Swapping side chains on a minibinder for a terminase

The target was a terminase from Gammaproteobacteria, or possibly one domain of it: MNLIEQLGGYDKALKAKEWLVKNRPVHDWMNPILDEALLKYRRQHNIFEEKDNIVFVDDFMHGELMAVAWVRNSEVWMDDGAKRCTNLTMIRHATPEEIQANKRLEVL

The starting binder was a miniprotein of 67 residues: QPVDRERFRPARKEPYSRETQRELTRLMLENGLRLGEDFAWEDGILYFSSPAATRRAIAAFLRKYAQ

Predicted complex (target, then binder):
Amino acid sequence: MNLIEQLGGYDKALKAKEWLVKNRPVHDWMNPILDEALLKYRRQHNIFEEKDNIVFVDDFMHGELMAVAWVRNSEVWMDDGAKRCTNLTMIRHATPEEIQANKRLEVL
Amino acid sequence: QPVDRERFRPARKEPYSRETQRELTRLMLENGLRLGEDFAWEDGILYFSSPAATRRAIAAFLRKYAQ
């Protein structure tokens, strides 16, 4: 059982982290670890949040690395709000390797 | 004594003040973590013996604070 599930699911884990940051700053060693666990969970469950790095799934679409600007009404806005995605199956989280390369990479 | 780097990994890059080290040590011990077994200090840097030990510590603290 991963850490996010041990904490009662994504929403509870996120709220627990937010509470921790505000109320227990002595535990700031947890912040990058919780961020990593929350991000890993988002990648596995196609949950998109502000600042997440994403790419288009379909190779026909451009391979530029994008960032979520905000999420509203179950739609994702990206590139500082210049683009909107209403069909979330068209996007996915970029892998760490894709973030480093600053572009979509082919699966080998 | 130096931290056994084969057993321990840093939790973050920056050192803590001695005061914070004392506070964190107290909190770790109160939650059942053992100095030198589950966590350790070297040059003000916090180490954990494994990723699993680190996750157990986080879960323990957050469950406690949620009560």
């Amino acid at each position: 059982m991963n850490l996010i599930e041990q904490l009662g699911g994504y929403d509870k884990a996120l709220k627990a982290k937010e509470w921790l940051v505000k109320n227990r700053p002595v535990h700031d060693w947890m912040n990058p670890i919780l961020d990593e666990a929350l991000l890993k969970y988002r990648r596995q469950h196609n949950i998109f949040e502000e600042k997440d790095n994403i790419v288009f799934v379909d190779d026909f679409m451009h391979g530029e690395l994008m960032a979520v600007a905000w999420v509203r009404n179950s739609e994702v806005w990206m590139d500082d709000g210049a683009k909107r995605c209403t069909n979330l199956t068209m996007i996915r989280h970029a892998t760490p390797e894709e973030i480093q390369a600053n572009k979509r990479l082919e699966v080998l | 004594q130096p931290v056994d780097r084969e057993r321990f990994r840093p939790a973050r890059k920056e050192p803590y003040s001695r005061e914070t080290q004392r506070e964190l040590t107290r909190l770790m011990l109160e939650n059942g973590l053992r100095l030198g077994e589950d966590f350790a200090w070297e040059d003000g840097i916090l180490y954990f013996s494994s990723p699993a030990a680190t996750r157990r510590a986080i879960a323990a603290f957050l469950r406690k604070y949620a009560q």

The site was largely hydrophobic. The target's helices supplied Leu3, Gln6, Leu7, Ala16, Trp19, Leu20, Trp29, Met30, Ile33 and Leu34, and a loop added Arg24, Val26 and His27. The binder faced them with its second helix, along with parts of its first helix, its second strand and a loop.

Each mutant was made from the best design so far, the current lead, and compared with it. Every structure and every effect on binding came from computation, and none was measured.

The first mutant combined L27F, A57E and Y65L, and was predicted to be deleterious. On the binder's second helix, Tyr65 had lain against the target's Trp19, Leu20, Arg24 and His27, with a hydrogen bond to the histidine. Leucine, which has no hydroxyl, kept only Trp19 and Arg24. That loss may have outweighed the binder's new Phe27 leaning on the target's His27, while its Glu57 found no lasting partner.

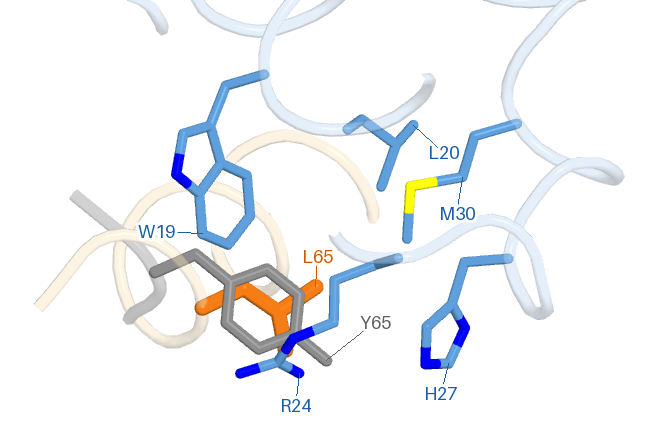
Y65L is shown with the old side chain in gray, the new one in orange, and the target's Trp19, Leu20, Arg24 and His27 in blue. Dashes in these pictures mark polar contacts in a single prediction; a bond that most other predictions lack is treated as absent in the text.

L46Y with I58N was expected to give a far weaker binder. The binder's Leu46, on the second strand, had touched the target's Trp29, and its Ile58, on the second helix, had sat among the target's Leu3, Trp29, Met30 and Ile33. The mutant could not be placed reliably. A polar amide in that greasy patch was a likely cause, though neither swap was tested alone.

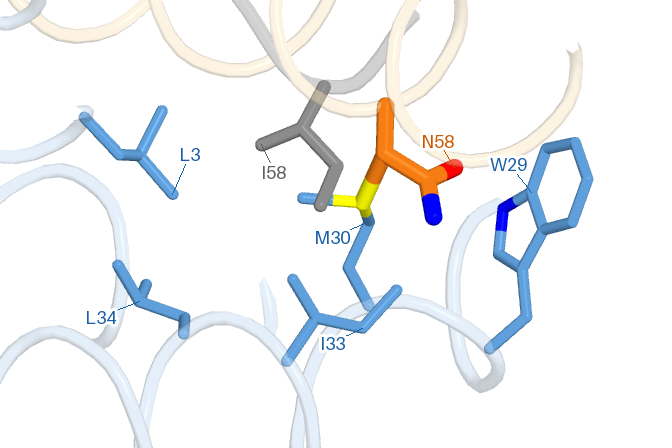
I58N is shown among the target's Leu3, Trp29, Met30 and Ile33.

Y16M, I58K and A59K made the design much less likely to bind, by the model, and no convincing complex emerged. Methionine could not replace the hydroxyl of the binder's loop residue Tyr16, which had hydrogen-bonded to the target's Asp28 and Trp29 backbone. The lysines also brought charge to a hydrophobic surface, where shedding their water would probably be costly.

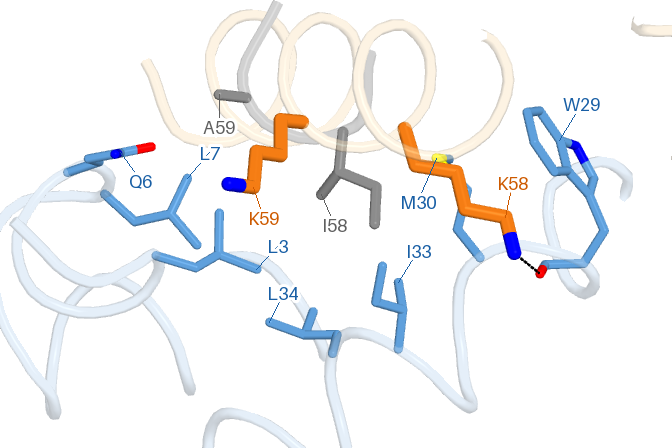
I58K and A59K appear with the target's Leu3, Gln6, Leu7, Trp29 and Ile33.

A57S, A59F and F61W were together predicted to be deleterious. The binder's Phe61, on the second helix, had rested on the target's His27, Trp29 and Met30, while both alanines only grazed the site. Larger rings may have crowded the helix, but the mutant's placement was too uncertain to tell.

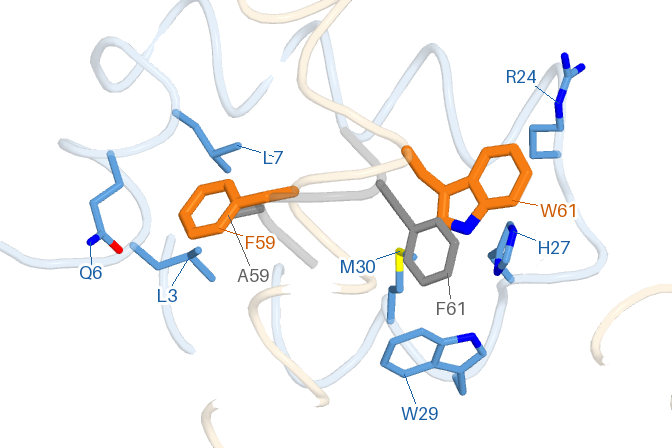
F61W and A59F appear with the target's Leu3, Gln6, His27, Trp29 and Met30.

R55E with A57L was predicted to be strongly beneficial, and this mutant became the current lead. Both second-helix positions had only brushed the target. Now Leu57 lay against the target's Trp29, and Glu55 against its Leu3. Leucine offers an indole ring more nonpolar surface than alanine does, a plausible source of the gain, although the credit could not be divided between the swaps.

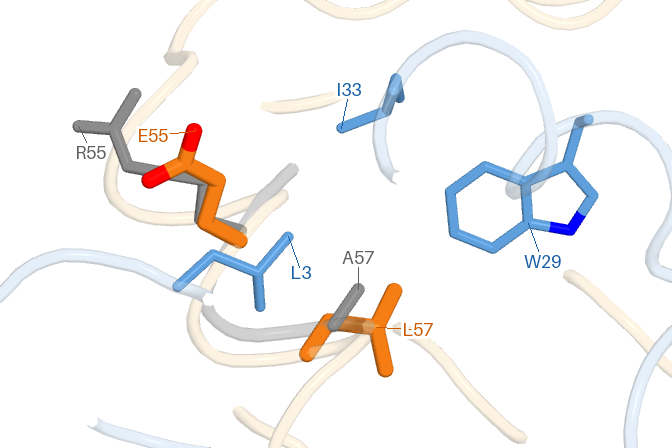
R55E and A57L are drawn beside the target's Leu3, Trp29 and Ile33.

The mutant carrying R12K, T54R and L62Q was expected to be a much weaker binder, and it had no dependable binding mode. The binder's Arg12 had formed a salt bridge with the target's Asp28, and its Thr54 had made only slight contact. Its Leu62 had nestled among the target's Leu7, Ala16, Trp19, Leu20 and Leu34, a pocket that probably had little to offer a polar glutamine.

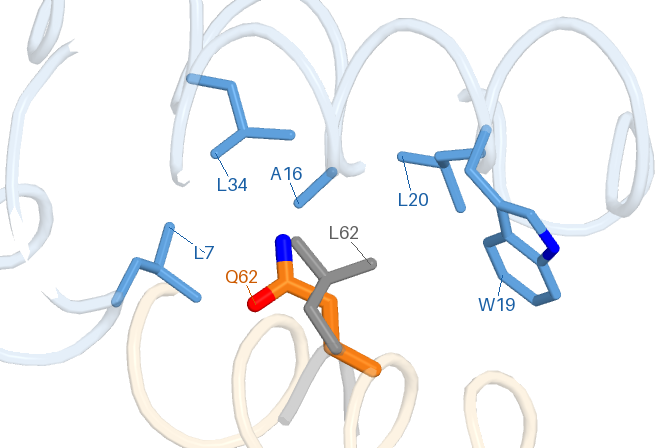
L62Q, laid onto the earlier design's pose, is shown among the target's Leu7, Ala16, Trp19, Leu20 and Leu34.

L46F with L57Y was predicted to be neutral, so the current lead stayed. The binder's Tyr57 kept leucine's contact with the target's Trp29 and reached Met30 too, but its Phe46 lost touch with Trp29. The binder's loop also traded the target's Asp28 for His27. These gains and losses may have cancelled.

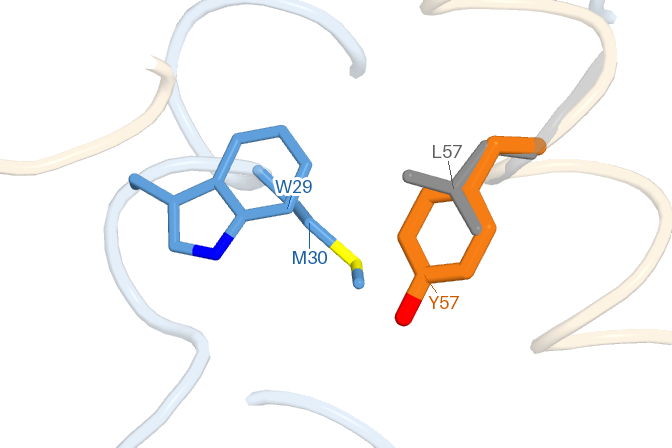
L57Y is shown against the target's Trp29 and Met30.

F48Y, I58V and Y65R left the design less likely to bind, by the model. Binder position 48, on the second strand, switched from the target's Trp29 to Ile33. The binder's Val58 kept all of isoleucine's partners, and its Arg65 still met the target's Trp19. The contacts therefore explained little, though the shorter valine may have filled its space less well.

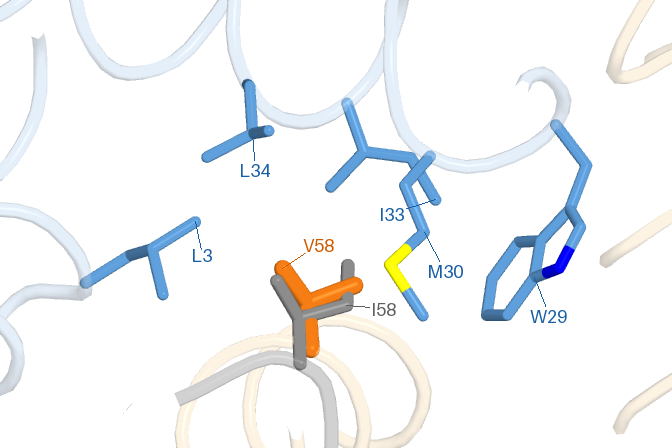
I58V appears among the target's Leu3, Trp29, Met30, Ile33 and Leu34.

Next came E55L, F61Q and R63H, which were predicted to be strongly deleterious and gave no trustworthy complex. In the current lead, Glu55 had touched the target's Leu3, Phe61 had covered its Arg24, His27 and Met30, and Arg63 had hydrogen-bonded to its Gln6 backbone. Losing the broad ring or the long reach of arginine could each have mattered.

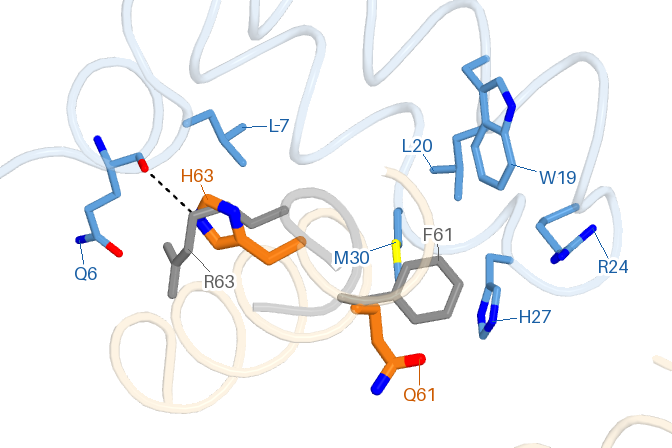
F61Q and R63H are drawn with the target's Gln6, Arg24, His27 and Met30.

R56N with L62F was expected to make a stronger binder, and both swaps were carried forward. The binder's Phe62 occupied the same hydrophobic pocket as leucine, and its Asn56, like the arginine before it, only skimmed the target's Gln6. Farther off, the binder's loop let go of the target's Asp28 as Tyr16 settled on the target's Val26 and His27. The contacts did not reveal which swap helped.

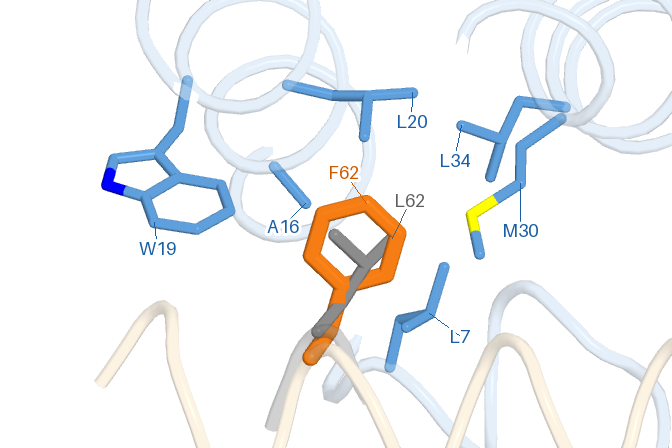
L62F is shown among the target's Leu7, Ala16, Trp19, Leu20 and Leu34.

With A11F and A59L, the design was far less likely to bind, by the model. In the binder's loop, Ala11 had touched the target's Trp29, whereas phenylalanine met Ile33. The binder's Leu59 extended from the target's Gln6 to Leu3 and Leu7, but its Tyr16 lost hydrogen bonds to the target's His27 and Trp29 and returned to Asp28. The added bulk may have displaced the loop.

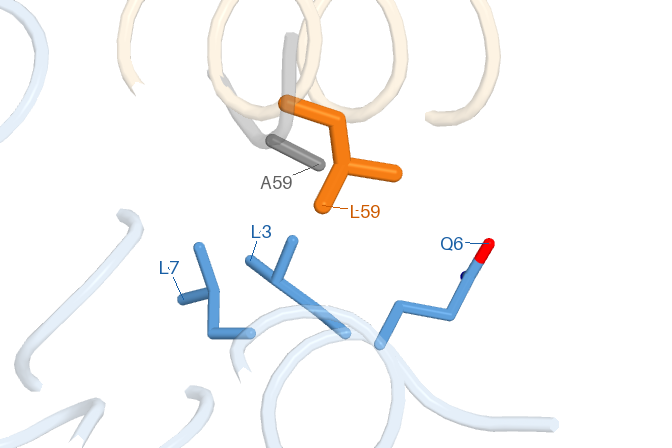
A59L is drawn beside the target's Leu3, Gln6 and Leu7.

A11V, R12Y and F61E were predicted to be highly deleterious. The binder's Val11 and Tyr12 both widened their contacts around the target's Trp29. Its Glu61, however, kept only the target's His27 and Met30, giving up Trp19 and Arg24. A carboxylate was probably a poor substitute for a ring on that partly nonpolar surface.

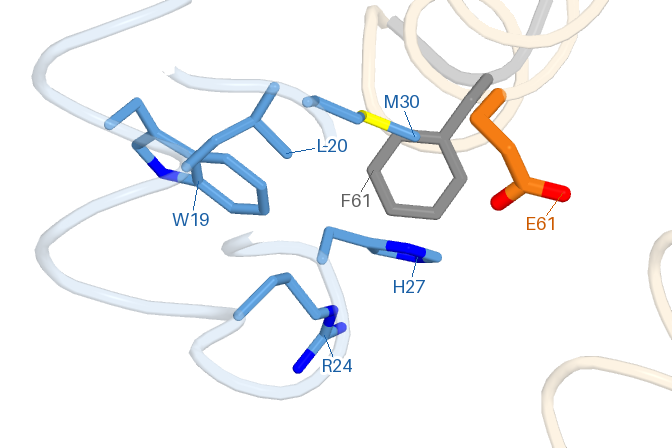
F61E appears with the target's Trp19, Arg24, His27 and Met30.

Y16Q, L57F and F61L were expected to yield a far weaker binder. The binder's Gln16 lost tyrosine's hydrogen bonds to the target's His27 and Trp29, and its Leu61 no longer reached the target's Trp19 or Arg24. Its Phe57 did add the target's Met30. The result hinted that hydrophobicity alone was not enough at position 61, though the loop swap could equally have been responsible.

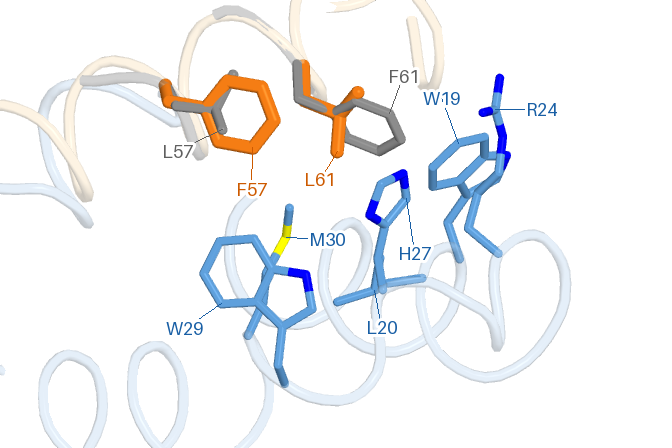
F61L and L57F are shown with the target's Trp19, Arg24, His27, Trp29 and Met30.

F48L, F61Y and F62L were predicted to be beneficial, making this mutant the current lead. The binder's Tyr61 gave up the target's Trp19 but stayed against Arg24, His27 and Met30, and added hydrogen bonds to Arg24 and His27. A ring with a polar tip seemed well suited to that edge of the site. The binder's Leu48 met the target's Trp29 more fully than phenylalanine had, and position 62 returned to leucine with the same partners.

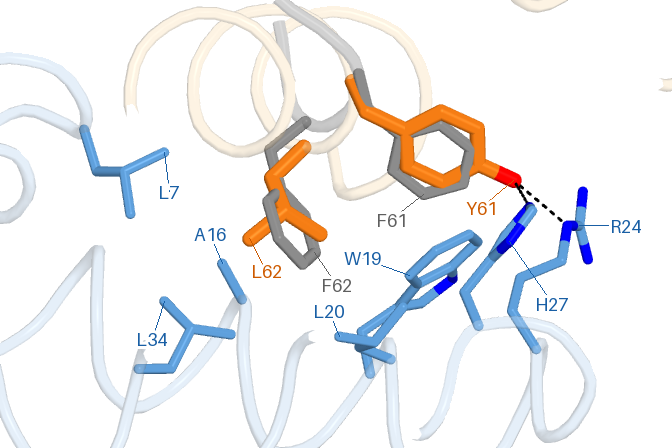
F62L and F61Y appear with the target's Leu7, Trp19, Leu20, Arg24 and His27.

R12G with N56I left the design about as likely to bind, by the model, and was not kept. The binder's Arg12 had lain on the target's Trp29 and hydrogen-bonded to its Val26 backbone, while glycine scarcely reached Trp29. Position 56 remained at the fringe. Neither original side chain appeared essential.

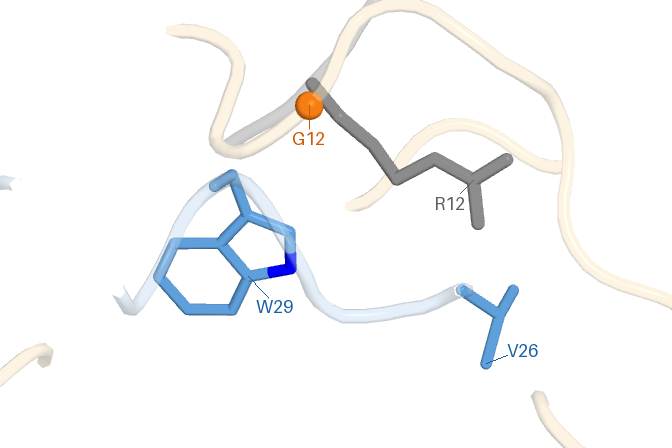
R12G is drawn beside the target's Val26 and Trp29.

I58M with A59F was expected to produce a weaker binder. The binder's Met58 held on to the target's Met30, Ile33 and Leu34 but lost Leu3 and Trp29. Its Phe59 left the target's Gln6 and spread over Leu3, Ile4, Leu7 and Leu34. Flexible methionine may have fitted less snugly than branched isoleucine, or the neighboring ring may have been too large.

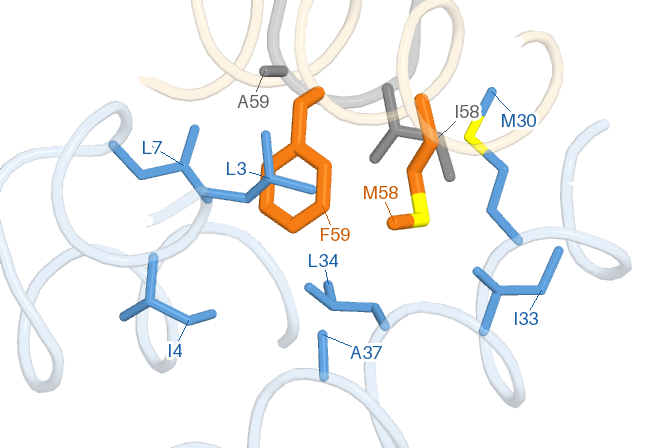
I58M and A59F are shown with the target's Leu3, Leu7, Met30, Ile33 and Leu34.

A59I with L62I was predicted to be neutral, and the current lead was retained. The binder's Ile59 added the target's Leu3 and Leu7 to its Gln6 contact, while the binder's Ile62 stayed in the pocket but lost the target's Trp19. One change may have offset the other.

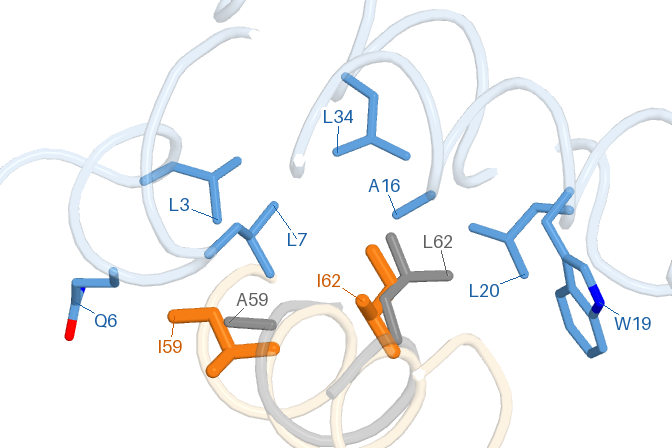
L62I and A59I appear with the target's Leu3, Gln6, Leu7, Trp19 and Leu20.

The best design overall was thus the mutant that introduced F48L, F61Y and F62L. It differed from the start by F48L, R55E, R56N, A57L and F61Y, had a confidently modelled interface, and was expected to be a far stronger binder than the starting design.

Its sequence was: QPVDRERFRPARKEPYSRETQRELTRLMLENGLRLGEDFAWEDGILYLSSPAATENLIAAYLRKYAQ

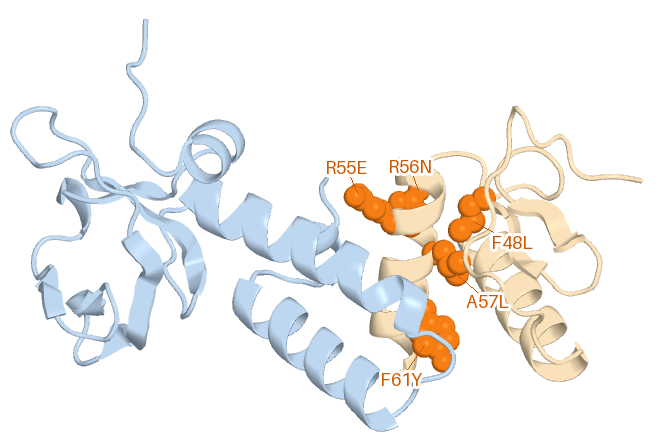
The final complex is shown with the target in pale blue, the binder in pale orange, and side chains that differ from the start as orange spheres.

For this target, the predictions favored a binder helix with hydrophobic side chains at positions 58 and 62. Isoleucine suited 58, against the target's Leu3, Trp29, Met30, Ile33 and Leu34, and every mutant that replaced it fared worse. Position 62, in the pocket lined by the target's Leu7, Ala16, Trp19, Leu20 and Leu34, accepted leucine, phenylalanine or isoleucine. Position 61 did best with phenylalanine or tyrosine, the latter adding hydrogen bonds to the target's Arg24 and His27.

The predictions also favored surrounding the target's Trp29 with nonpolar surface, here from the binder's Ala11, Leu48 and Leu57, and keeping the binder's Tyr16 for its hydrogen bonds. Binder positions 12 and 56 looked more forgiving. Mutants with polar or charged side chains at 58 or 62, a nonaromatic residue or tryptophan at 61, or leucine or phenylalanine at 59 were all disfavored. Since the swaps always came in groups, each of these preferences remained an inference.